User: Here are two sequences, and I'd like to learn what improves the second against the first.
The target, a DUF2470 domain-containing protein from Actinomycetota: MSNPFAPEVIEAITHHMNTDHIADTLVICQGAGGRPDAEDARMTGFDATGADFAVTAAGVESAVRIAWARPLSERAEVRPEIVRLYKSSVGE
The starting binder, a nanobody: DVQLQASGGGSVQAGGSLRLSCVASQNISRFLTVGWYRQVPGSQRERVALIFKSSPEYAGSVEGRFTISRDNAKNSIYLQMNNLKPEDSAVYYCRATRGSSYWGQGTQVTVSS

The predicted pose of the binder on its target:
């Protein structure tokens, strides 16, 4: 299975989320990720169909996958999808 | 920084009721999730109840017996515990989160048979 995103792009976006948007990443996992009990989260990667996260609850880490609204192929499409996930997580 | 203060614990016989309160130092309406957790010495902390946005969720062992609520005007989170069992004995901690989590210091609940 090919990932249209270069490893460098995945690493850059993942690192940015895990350093500059730690609280936002956790909110996304609590809402869109279906883990309102989450205590910690980090982004671990993404591909054309979604993003992957490691979520900690009650001392146990588990994997959480959140699908994009549609397949992505360009770096410029990723940030709007992350913003959409955040907004859906905090909205009513 | 947000400070949470839990209170209302105590000793009660099985079948009894207690109401826990948790008062925040700041406006709790800003939090996405509020909840109650409990811990018995030597065990991991476990979720008892939480409210995500406006939807409550309960551990199966307390469903139907416990009710979580929040009062944004009083900056307070409550846990009404009815039909208490010895298995409910623990230190109870309140939690409030929007990404980052803030925890209360805990209040002891002891249920004797």
């Amino acid at each position: 299975m090919s990932n249209p995103f270069a490893p460098e792009v995945i690493e850059a976006i993942t690192h940015h989320m895990n350093t500059d948007h730690i609280a936002d990443t956790l909110v996304i996992c609590q809402g869109a990720g279906g883990r309102p009990d989450a205590e910690d989260a980090r982004m671990t990667g993404f591909d054309a169909t979604g993003a992957d996260f490691a979520v900690t609850a009650a001392g146990v880490e588990s994997a959480v996958r959140i699908a994009w609204a549609r397949p992505l192929s360009e770096r410029a499409e990723v940030r709007p999808e992350i913003v959409r996930l955040y907004k859906s997580s905090v909205g009513e | 920084d947000v400070q949470l203060q839990a209170s209302g614990g105590g000793s009660v016989q099985a079948g009894g009721s207690l109401r826990l309160s948790c008062v925040a130092s700041q406006n709790i309406s800003r939090f996405l999730t509020v909840g109650w957790y409990r811990q018995v010495p030597g065990s991991q902390r476990e979720r008892v109840a939480l409210i995500f946005k406006s939807s409550p969720e309960y551990a199966g062992s307390v469903e139907g017996r416990f009710t979580i609520s929040r009062d944004n005007a009083k900056n307070s989170i409550y846990l009404q515990m009815n039909n208490l069992k010895p298995e409910d004995s623990a230190v109870y901690y309140c939690r409030a989160t929007r990404g980052s989590s803030y925890w209360g210091q805990g209040t002891q609940v002891t249920v004797s048979s």
Where on the target is the site?

Advisor: It combines helix residues (Ala23, Leu26, Val27, Gln30, Gly31, and Tyr86 with Ser88 to Val90), the strand residue Glu39, and loop residues Pro36 to Ala38, Ala58, Gly91 and Glu92. It is largely nonpolar, with a negative charge at Glu39 and exposed backbone to hydrogen-bond. Structures and binding effects alike are computed here: plausible, but predictions rather than measurements. The starting binder has no reliably placed pose.

User: The first step makes four changes together: phenylalanine 52 to valine in CDR2, and arginine 95 to lysine, threonine 97 to leucine and glycine 99 to tryptophan in CDR3. How does it fare?

Advisor: It ranks worse than the start, which remains the working design. Neither version has a dependable pose, so no contacts explain the result, and the four changes can't be separated.

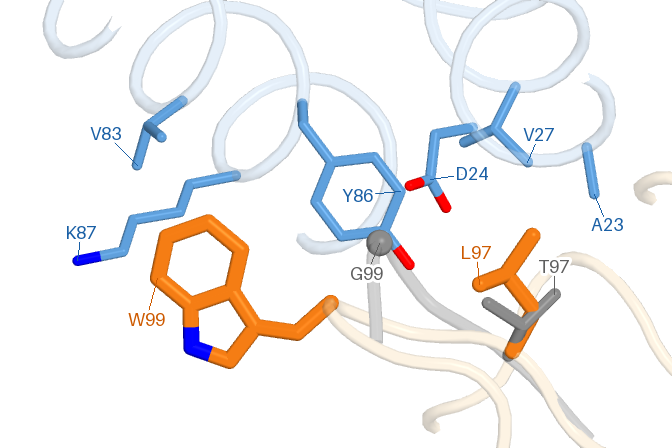
Glycine 99 to tryptophan and threonine 97 to leucine, with the old binder laid onto the new pose: old side chains gray, new ones orange, and target residues, including Val27 and Tyr86, blue. Here and below, any dashes link polar atoms that lie close in one sampled model; some don't hold up in repeat predictions, and the text doesn't count them.

User: Next, serine 101 to asparagine, alone, in CDR3?

Advisor: This change is favored by the calculation and becomes the working design. A confident pose now appears, in which the binder's Asn101 side chain hydrogen-bonds to the backbone of the target's Glu39. Probably the larger, polar amide suits that exposed backbone better than serine's short hydroxyl.

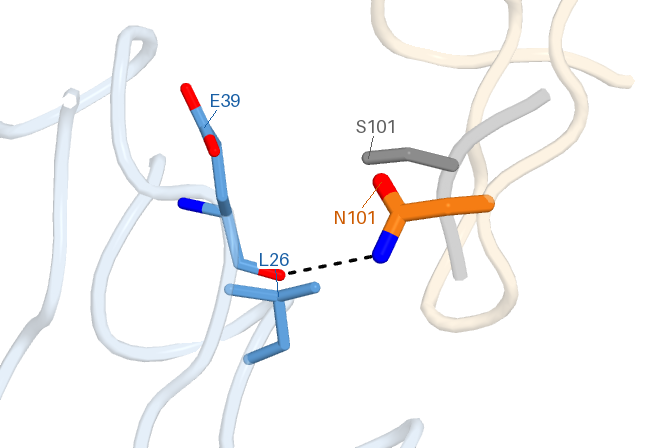
Serine 101 to asparagine, beside the target's Leu26 and Glu39.

User: On that design, a step combines phenylalanine 52 to leucine, glutamate 57 to arginine, threonine 97 to leucine and glycine 99 to proline. What happens?

Advisor: It is predicted to be strongly damaging, so the working design stands. There, Phe52 packs against the target's Gln30, Gly31 and Pro36, Glu57 grazes Pro36, Thr97 lightly meets Leu26 and Gln30, and Gly99 lies near Ala23, Leu26 and Val27. The variant has no confident pose. Losing the aromatic ring at 52 may contribute, but the changes came together.

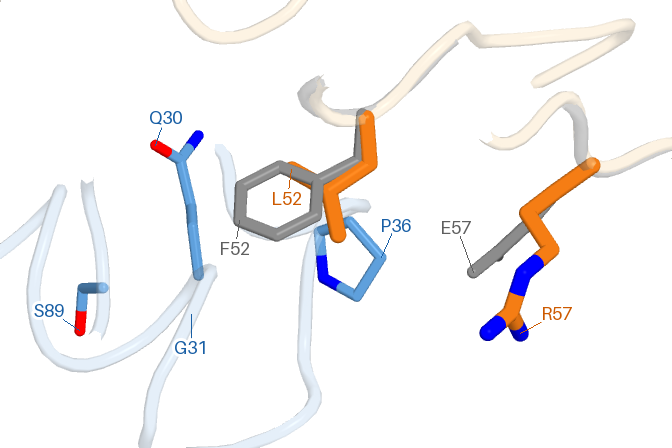
Phenylalanine 52 to leucine and glutamate 57 to arginine, the variant laid onto the earlier design's pose, near the target's Gln30, Gly31, Pro36 and Ser89.

User: And leucine 32 to valine in CDR1, leucine 50 to valine and phenylalanine 52 to tyrosine in CDR2, plus arginine 98 to glutamine in CDR3?

Advisor: Together they rank worse, and none is kept. Before the step, Leu32 packs on the target's Val27 and Val90, Leu50 on Pro36 and Asp37, and Phe52 on Gln30, Gly31 and Pro36, while Arg98 lightly touches Val27, Tyr86 and Val90. Afterwards the pose is unreliable. Valine's smaller size may leave the nonpolar patches less well filled, though no single change can be blamed.

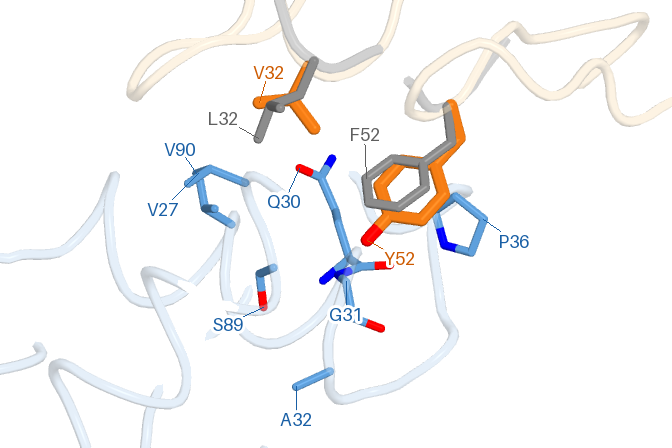
Phenylalanine 52 to tyrosine and leucine 32 to valine, the variant laid onto the earlier design's pose, near target residues including Val27, Gln30, Pro36 and Val90.

User: What about position 98 alone, arginine 98 to leucine?

Advisor: The variant is predicted to bind more weakly, and Arg98 stays. Its light contacts with the target's Val27, Tyr86 and Val90 give way to no dependable pose. Leucine is nonpolar like the two valines but offers nothing polar to Tyr86, which may matter; contacts this slight don't fully explain the loss.

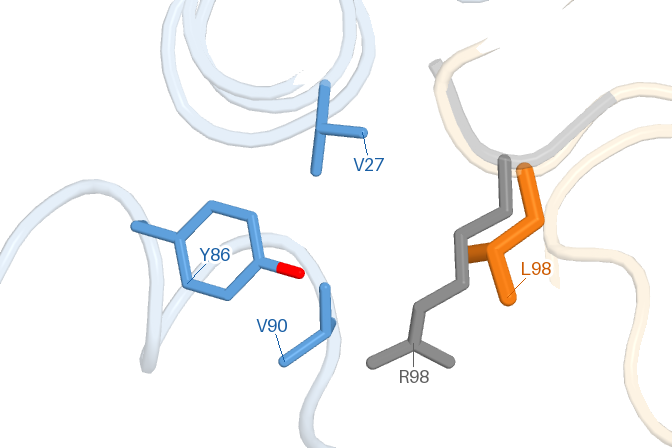
Arginine 98 to leucine, with the target's Val27, Tyr86 and Val90.

User: Now a step with isoleucine 28 to leucine, serine 54 to aspartate, glutamate 57 to glutamine and asparagine 101 to serine?

Advisor: This set is disfavored by the calculation and is dropped. Ile28 and Ser54 have no lasting contact with the target, and Glu57 only brushes Pro36. Asn101 has the hydrogen bond to Glu39's backbone, and returning it to serine takes away the larger amide. That is a plausible cause, but the other three changes cloud it, and the variant's pose is not confident.

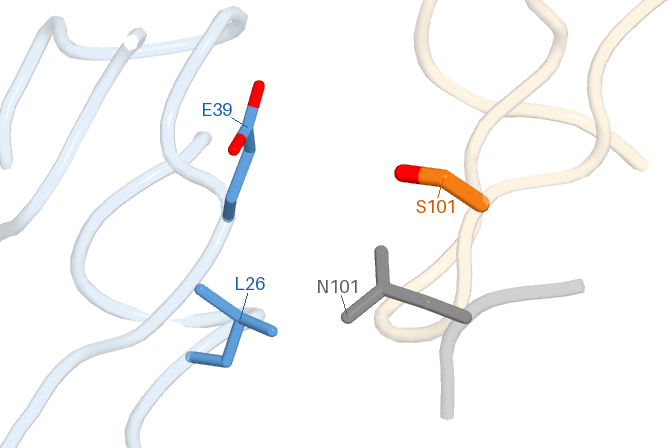
Asparagine 101 to serine, beside the target's Leu26 and Glu39.

User: In CDR1, threonine 33 to valine?

Advisor: The working design gains from this one: it ranks better, and Val33 is carried forward. Thr33 lightly touches the target's Pro36, whereas Val33 packs on it, probably because a fully nonpolar side chain suits proline. Elsewhere, the binder's Arg45 gains a salt bridge with Glu39 and Arg95 a hydrogen bond to Pro36's backbone, while Leu32's packing on Val90 loosens.

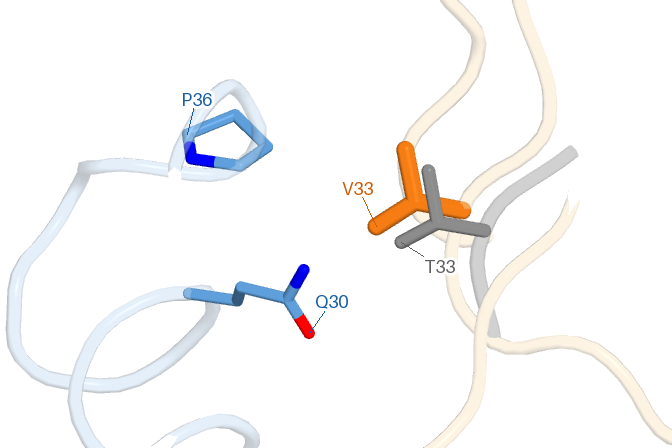
Threonine 33 to valine, with the target's Gln30 and Pro36.

User: Then asparagine 101 to glycine?

Advisor: A large loss: the change is predicted to be severely damaging, and Asn101 remains. Asparagine both packs on the target's Glu39 and hydrogen-bonds to its backbone. Glycine has no side chain to do either, which likely explains why the confident pose disappears.

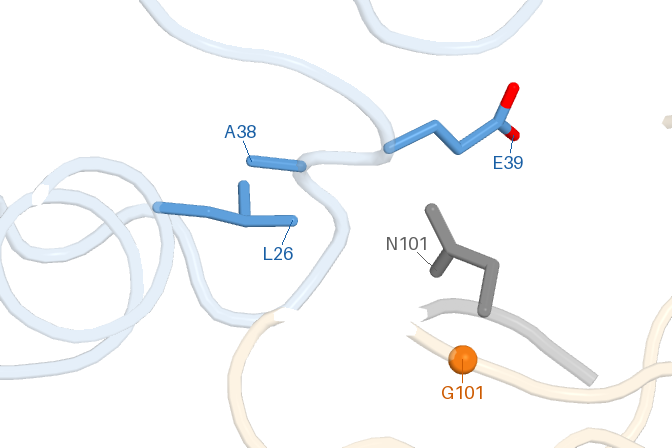
Asparagine 101 to glycine, with the target's Leu26, Ala38 and Glu39.

User: Glutamate 57 to glutamine, this time by itself?

Advisor: It is predicted to be tolerated, ranking about level with the working design, which keeps Glu57. Either side chain merely grazes the target's Pro36. Removing the negative charge probably matters little beside an uncharged proline.

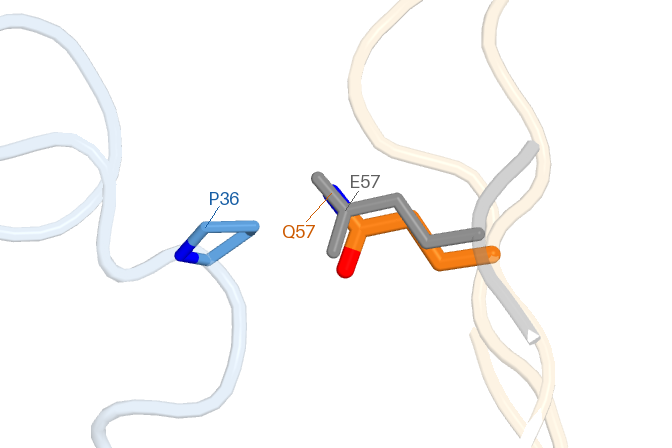
Glutamate 57 to glutamine, beside the target's Pro36.

User: And leucine 50 to tryptophan, in CDR2?

Advisor: The calculation strongly disfavors it, so Leu50 stays. Leucine packs on the target's Pro36 and Asp37; with tryptophan no confident pose remains. The much bulkier side chain is probably too large for this spot.

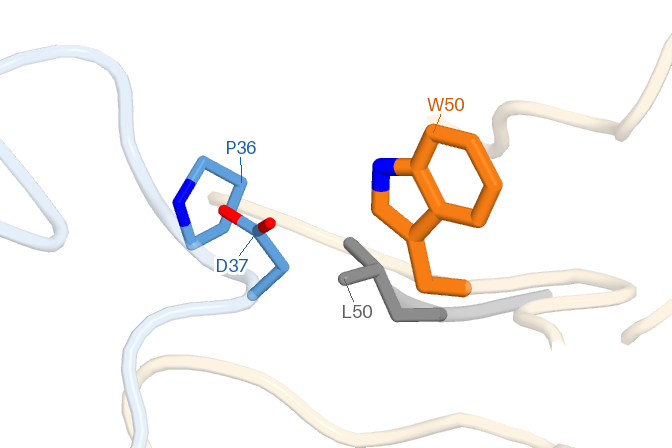
Leucine 50 to tryptophan, with the target's Pro36 and Asp37.

User: What does valine 33 to aspartate do?

Advisor: It ranks worse, leaving Val33 in place. The binder settles in a different pose, where Asp33 loosely touches the target's His15 and Thr19 instead of packing on Pro36. A charged side chain is likely a poor partner for that nonpolar proline.

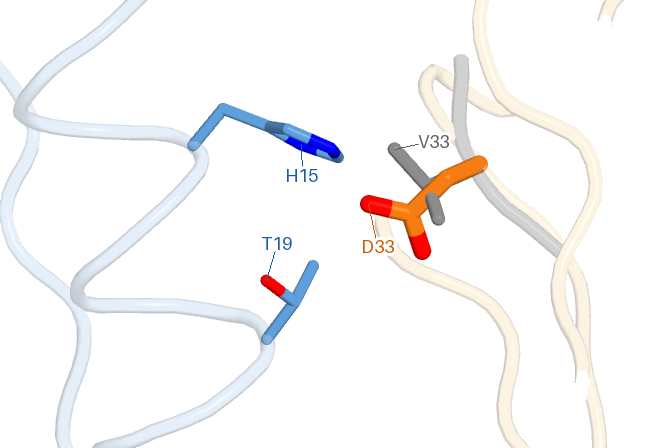
Valine 33 to aspartate, the old binder laid onto the new pose, with the target's His15 and Thr19.

User: Another combined step: leucine 32 to glutamine, phenylalanine 52 to isoleucine, lysine 53 to leucine and glycine 99 to phenylalanine?

Advisor: Predicted binding is far weaker, and all four are rejected. In the working design Leu32 lightly touches the target's Val27, Gln30, Ser89 and Val90, Phe52 packs on Gln30, Gly31 and Pro36, and Gly99 sits close to Ala23, Leu26 and Val27. Lys53 hydrogen-bonds to the backbone of Ser88 and Ser89 and packs on Val90. Leucine at 53 cannot make those hydrogen bonds, a likely part of the loss, but the shares can't be divided and the variant has no sure pose.

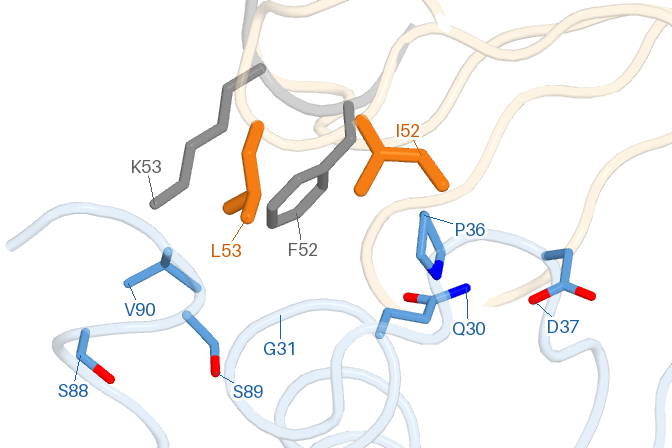
Lysine 53 to leucine and phenylalanine 52 to isoleucine, the variant laid onto the earlier design's pose, near target residues including Gln30, Pro36, Ser88 and Ser89.

User: Threonine 97 to serine, in CDR3?

Advisor: This is predicted to be advantageous, and Ser97 joins the working design. Thr97 only skims the target's Leu26 and Gln30, while Ser97 hydrogen-bonds to Gln30. Both carry a hydroxyl, so serine's smaller size may be what lets it approach.

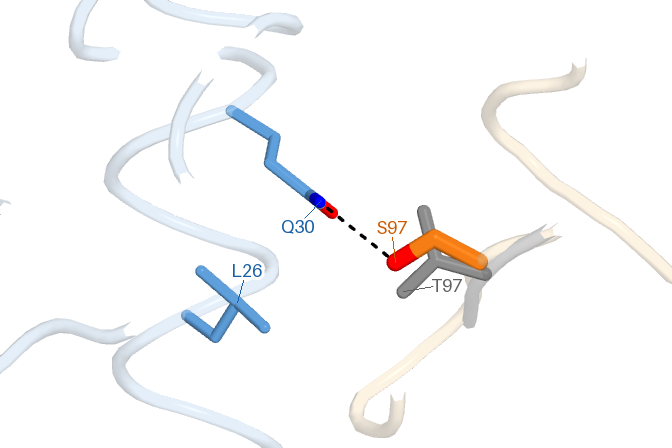
Threonine 97 to serine, with the target's Leu26 and Gln30.

User: Next come valine 33 to methionine, glutamate 57 to serine, arginine 98 to tyrosine and serine 100 to arginine, all at once?

Advisor: The combination is predicted to bind more tightly, and all four changes are carried forward. Tyr98 packs on the target's Val27 and Val90 and hydrogen-bonds to Tyr86, where Arg98 made only light contact; an aromatic ring with a hydroxyl plausibly suits that mixed patch. Met33 touches Gln30 and Pro36 more loosely than Val33 packed on Pro36, and Ser57 and Arg100 have no steady contact.

Other contacts shift too. Lys53 gains a hydrogen bond to Gly91's backbone. Arg95 now packs on Glu39 and hydrogen-bonds to Asp37's backbone instead of Pro36's. Ser97's bond to Gln30 and Asn101's packing on Glu39 are lost. Nothing isolates which change brings the gain.

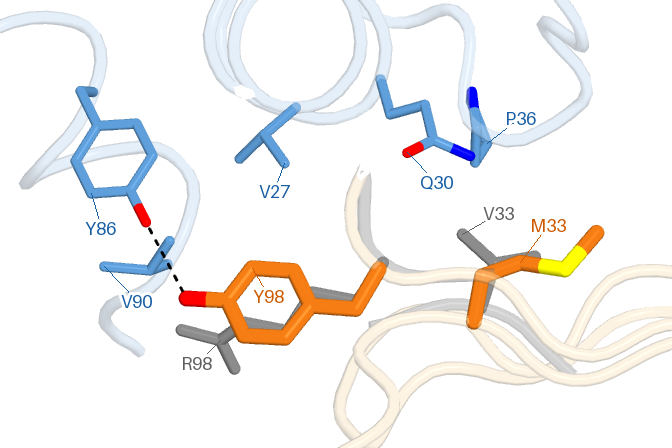
Arginine 98 to tyrosine and valine 33 to methionine, with the target's Val27, Gln30, Pro36, Tyr86 and Val90.

User: On this design, phenylalanine 52 to arginine?

Advisor: It ranks far worse, and Phe52 is retained. The phenylalanine packs on the target's Gln30, Gly31 and Pro36, and the arginine variant has no trustworthy pose. Swapping a nonpolar ring for a charged chain probably sacrifices that packing.

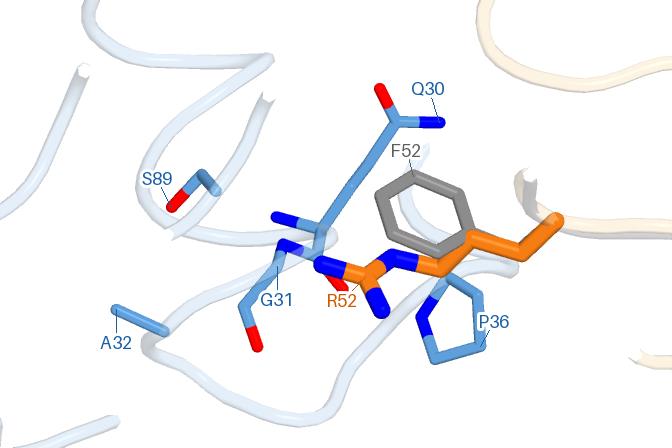
Phenylalanine 52 to arginine, the variant laid onto the earlier design's pose, near target residues including Gln30, Gly31 and Pro36.

User: And glycine 99 to isoleucine?

Advisor: This, too, is predicted to be highly damaging, so Gly99 stays. Glycine lies lightly against the target's Ala23, Leu26 and Val27, and the variant's pose is not confident. There is probably little room for a branched side chain here, even a nonpolar one.

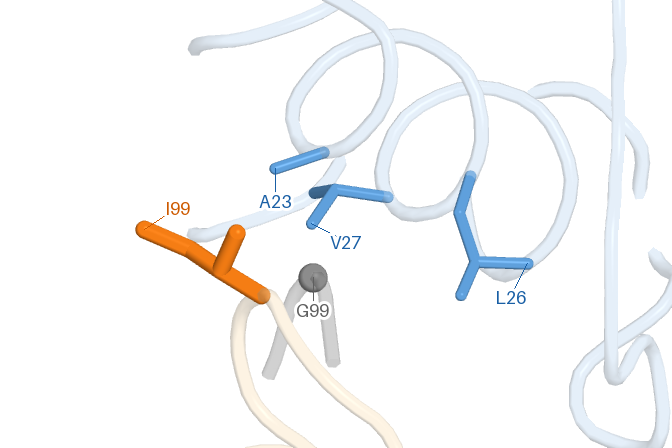
Glycine 99 to isoleucine, the variant laid onto the earlier design's pose, with the target's Ala23, Leu26 and Val27.

User: Which design is best overall, then?

Advisor: The one carrying Met33, Ser57, Ser97, Tyr98, Arg100 and Asn101. It ranks far better than the start, with a confident predicted interface.
The best design: DVQLQASGGGSVQAGGSLRLSCVASQNISRFLMVGWYRQVPGSQRERVALIFKSSPSYAGSVEGRFTISRDNAKNSIYLQMNNLKPEDSAVYYCRASYGRNYWGQGTQVTVSS

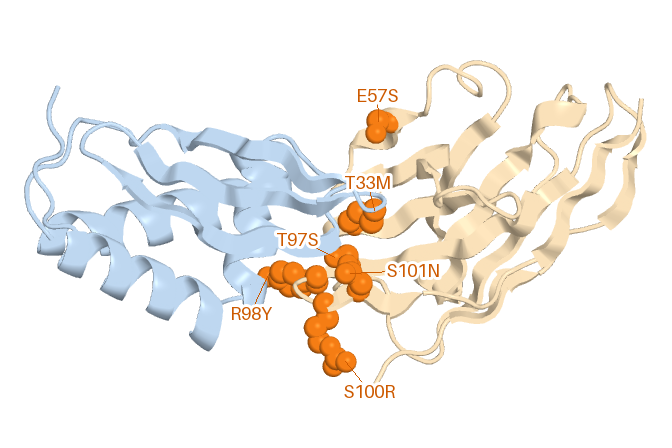
The whole complex, target pale blue and binder pale orange, with the side chains that differ from the start as orange spheres.

User: So what does this target want from a binder?

Advisor: The predictions favor nonpolar packing framed by polar contacts. Keep phenylalanine at 52, against the target's Gln30, Gly31 and Pro36: arginine alone fails badly, and valine, leucine, tyrosine and isoleucine appear only in losing combinations. Keep leucine at 50, for Pro36 and Asp37, since tryptophan is strongly disfavored. Leucine also looks right at 32, against Val27 and Val90, though its replacements were tried only in groups.

For polar contacts, asparagine at 101 is the clearest need: its side chain reaches Glu39's backbone, and glycine there is very costly. Lysine at 53 bonds to the backbone of Ser88, Ser89 and Gly91. Arginines at 45 and 95 suit the negative Glu39, the first through a salt bridge, the second by packing there and bonding to the backbone of Asp37 and Ala38. The evidence for these three is mainly their contacts, as none was changed alone.

At 98, tyrosine fits Val27, Tyr86 and Val90 and belongs to the best design, but its own share is unproven; leucine is disfavored. At 33, valine beats threonine and aspartate does worse, while methionine is accepted within a winning group. Serine at 97 is favored over threonine, even though its bond to Gln30 later disappears. Position 57 is forgiving, at least of glutamine.

Above all, avoid bulk at 99. Isoleucine alone is highly damaging, and tryptophan, proline and phenylalanine all sit in losing combinations, so glycine is the safe choice.